Designing a minibinder against CcmA from Spiribacter

The target was the cell shape determination protein CcmA from Spiribacter, possibly represented here by a single domain. The site lay near the start of its chain, on a series of short strands and the loops around them.

Target sequence: MTSMNESEPGALTVGDGVVVKLASQLVVPGDIELEGEIVGDVQCKDIHIGPNGKLTGSLSAARLVVEGEISSEVAAESVILRESSRAVGIIEYGSIQIEAGAQIEAKLTEASSAPVPDAISH

The starting design was a 91-residue minibinder: GKAYKLQIYKDGDKIKLIFSYDEDEKYGKRYIYEYPIGKPKIIVQEVDDYEGKLLVIAAYVLDDGEVVLPIEPNKTEEEAKKIIEEFLKNQ

Co-folded model of the target and the binder:
């Protein structure tokens, strides 16, 4: 059974040489392909920062793949730092894969895979 | 529901914004906006989404070619301009 089972969520592509500045948090319910630069706060599903791409600010995503540069406070369920990547800032991840050659200047912190319900009383 | 895609490219001395409204990219509708760098322009293209897809995109192409996103939905061009001017003051 082949499954084309859901309407396509909104998506954003930022090409090489483009600089996008975010006046408020940008919420992209689907995927971002980034070959240019975004400065600001982003929430999306999957994001691919290509070899020329750069994200500065903050990111909340399900999946982050970095070939270029990320200089951000990141919360992502899955992070892949490719060989060509550079990471600066803070990355909080559920899982992380780091290829040899990746330049990591970020603090890497494993997050809980699920929220722990907070007890009402201490 | 509708899927919206926004693509932003730099093409020489122009900024190109492509809004796509069709899941079949072969035959879909596309709105293409091309603006020379050095002439600022506010683009208000409401991207109606269904339950949290890409929301309203108002984009402002600055005179140096930078693009400011997003601007609150349902704004007139003049209201969007004020928001962007206030954002730029606080940089």
């Amino acid at each position: 059974m082949t499954s084309m089972n859901e309407s396509e969520p909104g998506a954003l592509t930022v090409g090489d040489g483009v600089v996008v500045k975010l006046a408020s948090q940008l919420v992209v319910p689907g995927d971002i392909e980034l070959e240019g630069e975004i400065v600001g706060d982003v929430q999306c599903k999957d994001i691919h920062i290509g070899p020329n791409g750069k994200l500065t600010g903050s990111l909340s995503a399900a999946r982050l793949v970095v070939e270029g540069e990320i200089s951000s406070e990141v919360a992502a369920e899955s992070v892949i730092l490719r060989e060509s990547s550079r990471a600066v800032g803070i990355i909080e991840y559920g899982s992380i894969q780091i290829e040899a050659g990746a330049q990591i200047e970020a603090k890497l912190t494993e997050a809980s895979s699920a929220p722990v319900p907070d007890a009402i009383s201490h | 529901g509708k899927a919206y895609k926004l693509q932003i490219y730099k093409d020489g001395d122009k900024i190109k914004l492509i809004f796509s409204y069709d899941e079949d990219e072969k035959y879909g509708k596309r709105y293409i906006y091309e603006y020379p760098i050095g002439k600022p322009k506010i683009i208000v293209q409401e991207v109606d989404d269904y339950e949290g897809k890409l929301l309203v995109i108002a984009a402002y192409v600055l005179d140096d070619g930078e693009v400011v996103l997003p601007i609150e939905p349902n704004k007139t061009e003049e209201e969007a301009k004020k928001i962007i001017e206030e954002f730029l003051k606080n940089q």

All structures were computer models, and every effect on binding was a prediction drawn from them, not a measurement.

At the outset, the binder's first strand formed backbone hydrogen bonds from Tyr4, Leu6 and Ile8 to the target's Ala11, Thr13 and Gly15. Its sixth strand paired through Val67 and Leu69 with the target's Val19, Lys21 and Ala23. Each variant was made from the current lead, initially this design, and compared with it. Replacements were always in the binder.

Changing lysine 5 to serine, in the first strand, was predicted to leave binding about the same. Serine touched the target's Ala11 as lysine had, suggesting that this contact needed neither length nor charge. The starting design remained the lead.

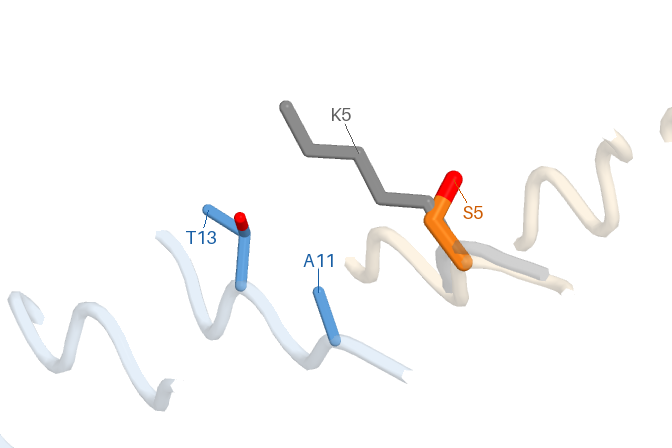
Lysine 5 to serine is shown near target Ala11 and Thr13, with the old side chain gray, the new one orange and target residues blue. Dashes in these pictures mark polar contacts in a single prediction; the text follows the consensus of the predictions, so the two can differ.

Replacing glutamine 7 with proline, in the same strand, was predicted to impair binding severely. Glutamine had rested against the target's Thr13, but the variant could not be placed on the target with confidence. Proline lacks a backbone amide hydrogen and restricts the chain's shape, so it probably distorted the strand between the pairing residues Leu6 and Ile8.

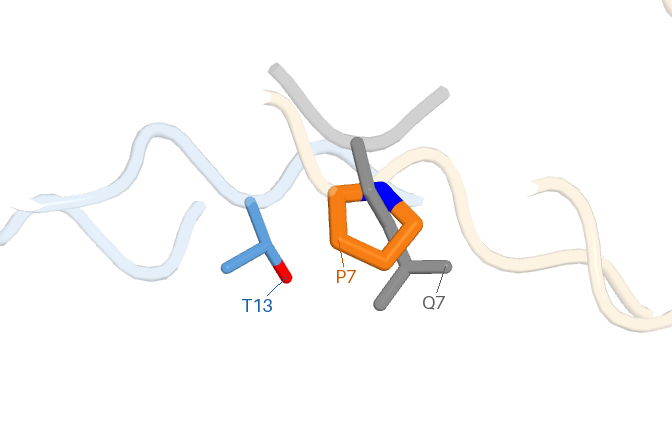
Glutamine 7 to proline is shown with target Thr13.

The next variant combined leucine 54 to proline, in the fifth strand, with glutamate 66 to threonine, in the sixth, and was predicted to improve binding. Proline gave up leucine's contacts with the target's Gly10 and Val28. Threonine still lay against target Val19 and Lys21, though without glutamate's salt bridge to the lysine. Elsewhere, binder Ile15 reached target Val18, while binder Glu23 stopped packing against target Glu8. Threonine's branched side chain suits strands, which may have helped, but neither replacement was tested alone. Both were carried forward in the new lead.

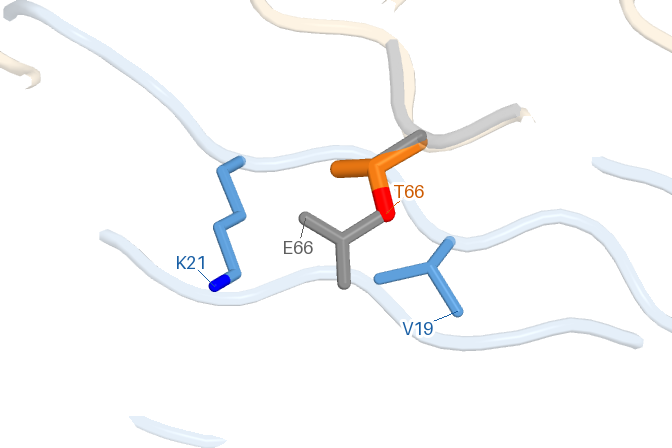
Glutamate 66 to threonine is shown with target Val19 and Lys21.

Predicted binding was impaired by changing lysine 10 to tyrosine in the first strand. The ring kept lysine's contact with the target's Gly17 and added Val18. However, binder Tyr4 lost its backbone hydrogen bond to target Ala11, and binder Tyr9 came away from target Thr13 and Gly15. The local gain seems to have come at the expense of the strand's overall fit.

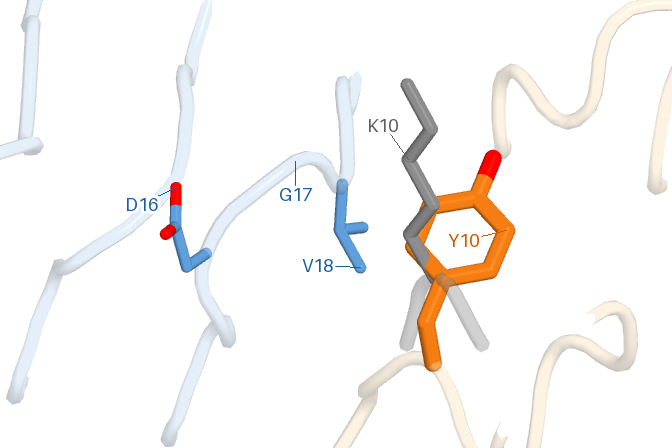
Lysine 10 to tyrosine is shown with target Asp16, Gly17 and Val18.

Shortening glutamine 7 to asparagine made no appreciable difference to predicted binding. Asparagine stayed against the target's Thr13 and added a hydrogen bond to it. Such a bond may bring little when it merely replaces bonds to water. Unlike proline, both amide residues presumably allowed a normal strand backbone.

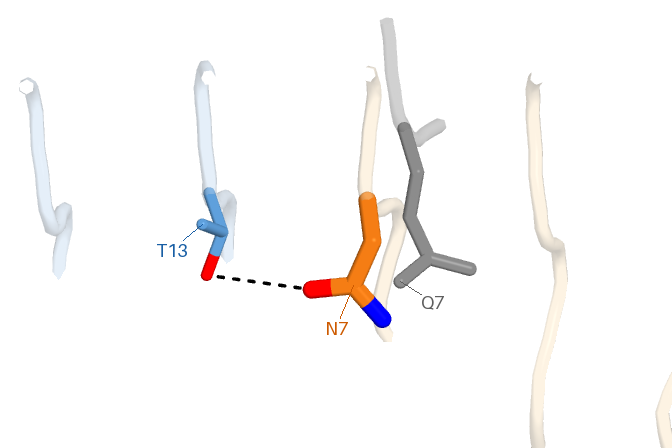
Glutamine 7 to asparagine is shown with target Thr13.

Exchanging leucine 69 for glutamate, in the sixth strand, was predicted to impair binding. In the current lead, leucine packed against the target's Val20 and Leu22 and made backbone hydrogen bonds to Lys21 and Ala23. Glutamate retained only the Leu22 contact, and binder Ile15 also left target Val18. A charge is costly to bury among hydrophobic side chains, which probably explains why the pairing loosened.

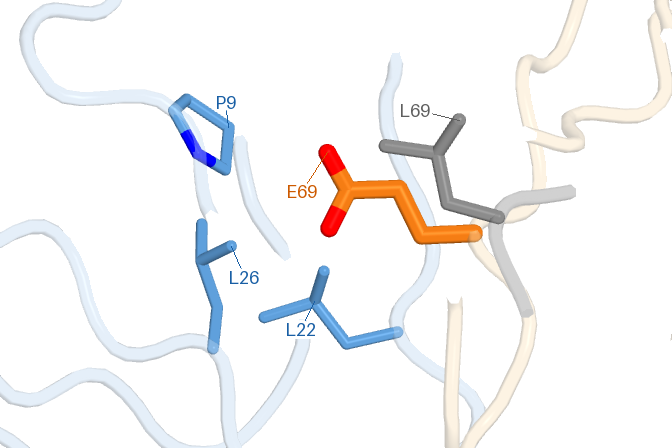
Leucine 69 to glutamate is shown with target Pro9, Leu22 and Leu26, with the old binder laid onto the new pose.

With leucine 6 changed to isoleucine, predicted binding was essentially unchanged. This first-strand residue kept its backbone hydrogen bonds to the target's Ala11 and Thr13 and its packing against Leu12. Either hydrophobic shape apparently served.

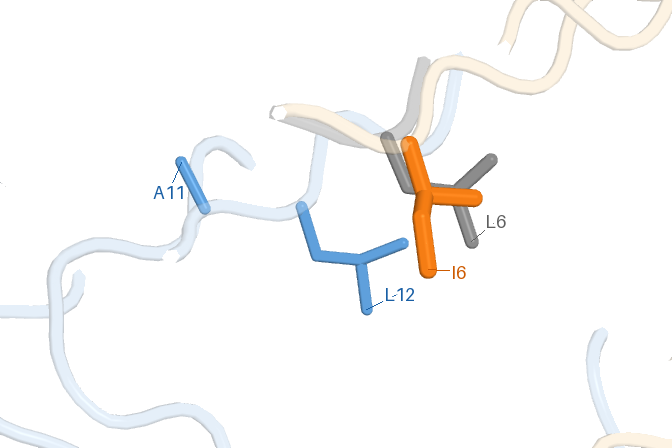
Leucine 6 to isoleucine is shown with target Ala11 and Leu12.

Lengthening valine 68 to leucine, in the sixth strand, was also predicted to have little effect. Valine had only grazed the target's Lys21 and Ala23, whereas leucine packed against both. The closer contact brought no evident benefit, and the lead was retained.

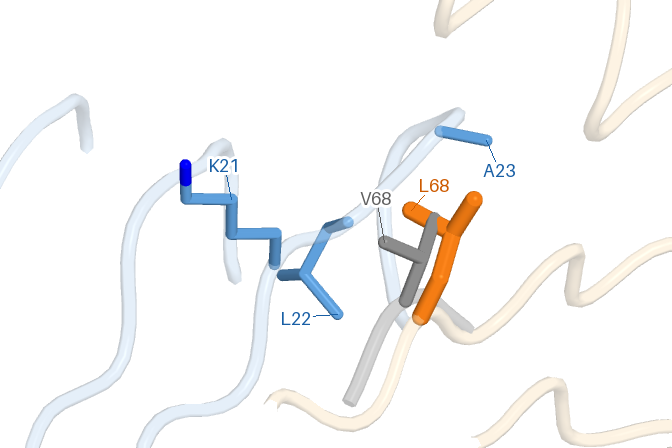
Valine 68 to leucine is shown with target Lys21, Leu22 and Ala23.

A variant with tyrosine 9 replaced by lysine was predicted to impair binding. The first-strand tyrosine had covered the target's Thr13 and Gly15, while lysine merely brushed Val18, and the contact between binder Ile15 and target Val18 disappeared. A broad ring can lie over the backbone exposed at a glycine, a role that a flexible, charged chain probably filled poorly.

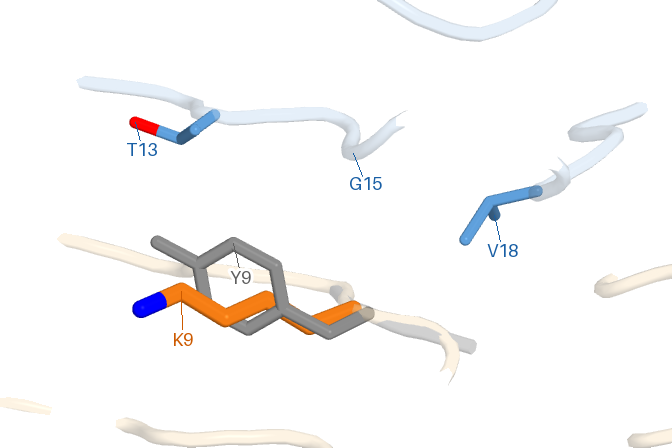
Tyrosine 9 to lysine is shown with target Thr13, Gly15 and Val18.

Enlarging leucine 6 to phenylalanine left predicted binding much as it was. The backbone bonds to the target's Ala11 and Thr13 survived, as did packing against Leu12. Binder Ala3 gained contact with target Glu8, while binder Phe87 lost target Leu22. Together with the isoleucine variant, this suggested room for several hydrophobic shapes.

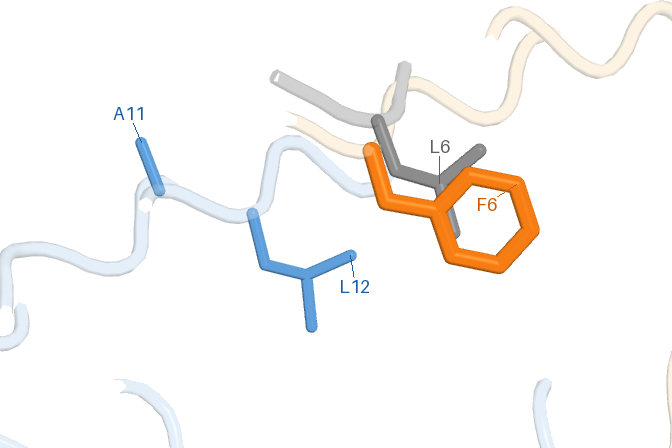
Leucine 6 to phenylalanine is shown with target Ala11 and Leu12.

In the binder's helix, changing phenylalanine 87 to methionine was predicted neither to improve nor to impair binding appreciably. Phenylalanine had spanned the target's Lys21, Leu22 and Ala23, whereas methionine touched only Ala23. Binder Asp22 also came near the like-charged target Glu8. The contacts looked poorer, so they did not explain the even result, but the ring appeared dispensable.

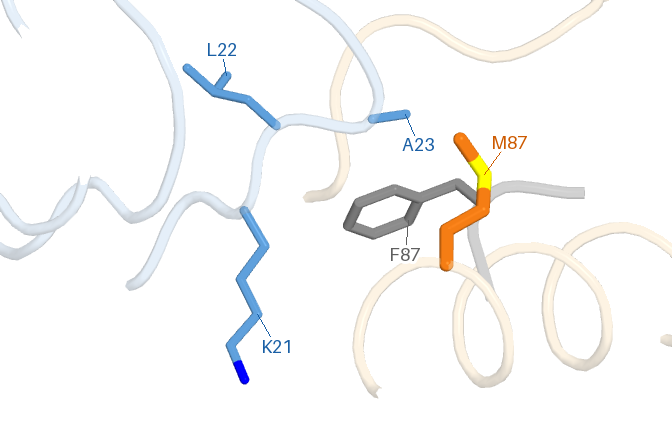
Phenylalanine 87 to methionine is shown with target Lys21, Leu22 and Ala23.

Replacing tyrosine 35 with isoleucine, in the third strand, was predicted to improve binding. Neither residue made steady contact with the target, and binder Tyr9 and Ile15 lost their respective contacts with target Gly15 and Val18. The interface contacts therefore offered no explanation, although an effect on the binder's own fold was possible. This variant became the current lead.

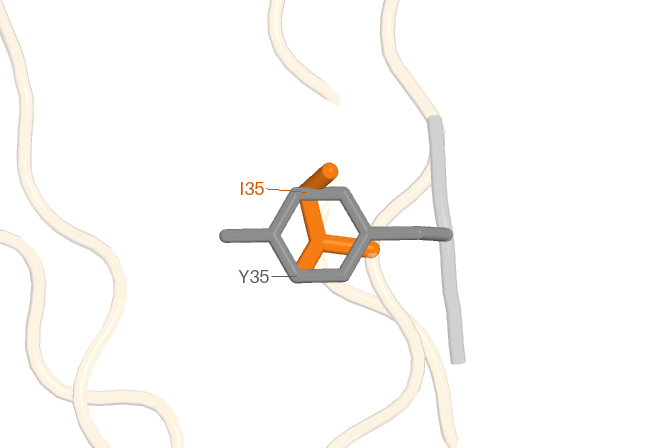
Tyrosine 35 to isoleucine is shown, with no target residue close enough to be drawn.

When proline 70 was changed to valine in the sixth strand, binding was predicted to improve greatly. Both residues only skimmed the target's Ala23 and Ser24, but the binder shifted its pose. Binder Glu72 gained a hydrogen bond to target Ser24, binder Tyr4 met target Gly10, and binder Tyr9 regained target Gly15, while binder Lys5 left target Ala11. Valine restores a backbone amide hydrogen and favors an extended chain, so it plausibly let the strand settle better along the target. It was carried forward in the new lead.

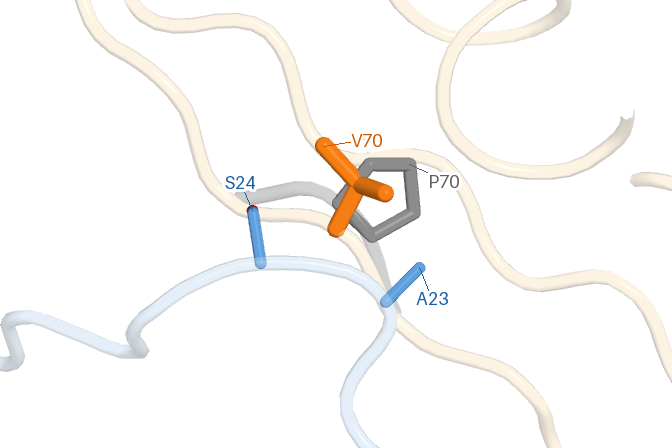
Proline 70 to valine is shown with target Ala23 and Ser24.

Combining tyrosine 31 to leucine, in the third strand, with tyrosine 50 to phenylalanine, in a loop, produced no clear change in predicted binding. Position 31 had no steady target contact before or after. Phenylalanine 50 kept tyrosine's packing against the target's Ser7 and Pro9 and added Glu8, suggesting that the hydroxyl was unnecessary for those contacts. Neither replacement was kept.

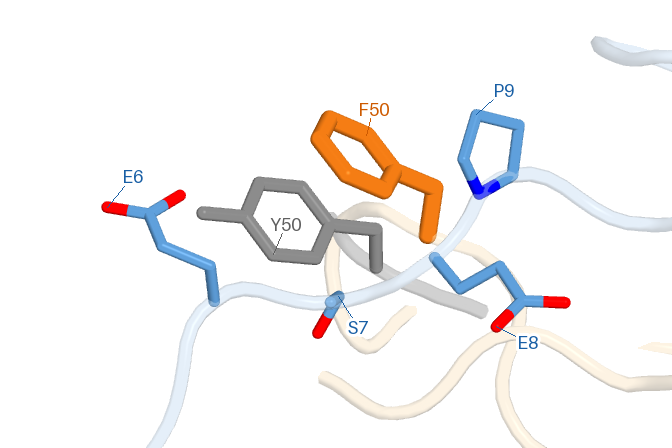
Tyrosine 50 to phenylalanine is shown with target Glu6, Ser7, Glu8 and Pro9.

Two helix replacements made together, isoleucine 84 to arginine and phenylalanine 87 to histidine, were predicted to impair binding. Isoleucine had lightly touched the target's Ala23, and phenylalanine had covered Lys21 through Ala23. Neither new residue held a steady contact. Binder Ile83 also lost target Ala23, and binder Glu72 lost its bond to target Ser24. Since methionine had been tolerated at 87, the added polarity may have unsettled this helix face, though the effect could not be assigned to either replacement.

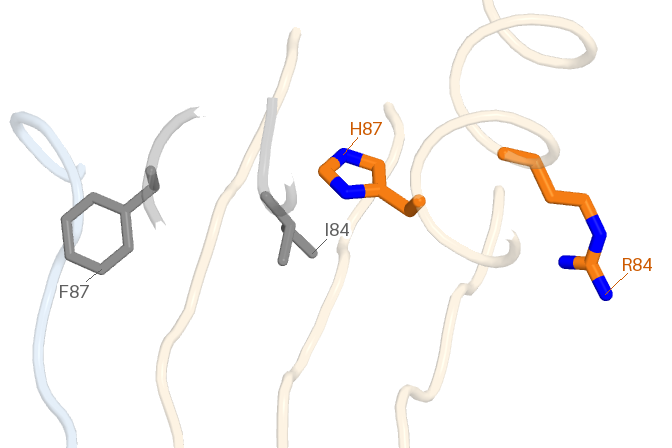
Isoleucine 84 to arginine and phenylalanine 87 to histidine are shown with the old binder laid onto the new pose and no target residue close enough to be drawn.

Substituting tryptophan for valine 67, in the sixth strand, was predicted to impair binding sharply. The backbone bonds to the target's Val19 and Lys21 persisted, and tryptophan added packing against Val20. Binder Asp49 gained a hydrogen bond to the backbone of target Gly10, while binder Tyr9 lost target Gly15. These changes did not explain so large a setback, but the bulky ring may have crowded its surroundings.

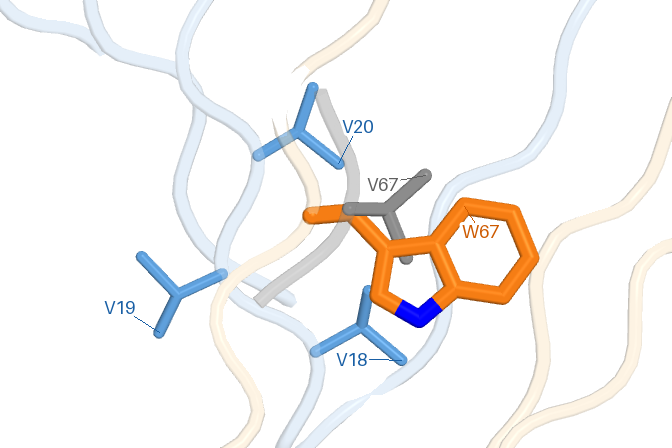
Valine 67 to tryptophan is shown with target Val18, Val19 and Val20.

The best design overall carried tyrosine 35 to isoleucine, leucine 54 to proline, glutamate 66 to threonine and proline 70 to valine. It was predicted to bind far better than the starting design, with a confidently modelled interface.

Final sequence: GKAYKLQIYKDGDKIKLIFSYDEDEKYGKRYIYEIPIGKPKIIVQEVDDYEGKPLVIAAYVLDDGTVVLVIEPNKTEEEAKKIIEEFLKNQ

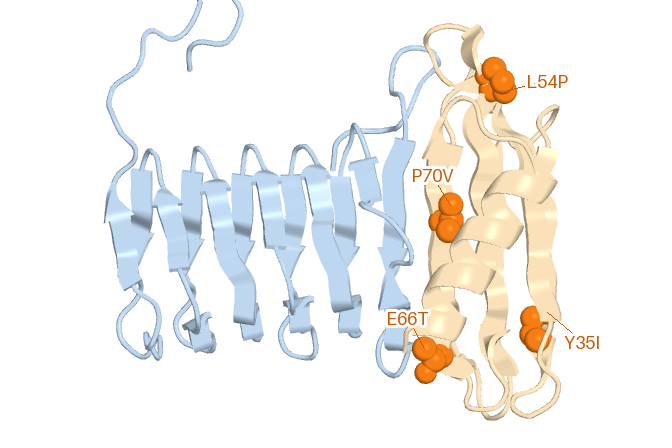
The final complex is shown with the target pale blue, the binder pale orange and the side chains that differ from the start as orange spheres.

Overall, the predictions favored backbone pairing along two stretches of the target: binder positions 4, 6 and 8 with target Ala11, Thr13 and Gly15, and binder positions 67 and 69 with target Val19, Lys21 and Ala23. They favored leucine at 69 against target Val20 and Leu22, a compact valine at 67, tyrosine at 9 over target Thr13 and Gly15, and valine over proline at 70, which came with a hydrogen bond from binder Glu72 to target Ser24. Position 6 accepted varied hydrophobic side chains, position 7 either amide, and position 87 phenylalanine or methionine. A salt bridge from position 66 to target Lys21 was not required.

The models argued against proline at 7, lysine at 9, tyrosine at 10, tryptophan at 67, glutamate at 69, and arginine at 84 together with histidine at 87. What they appeared to favor most was a good fit of both pairing strands, more than any extra contact made by a single side chain.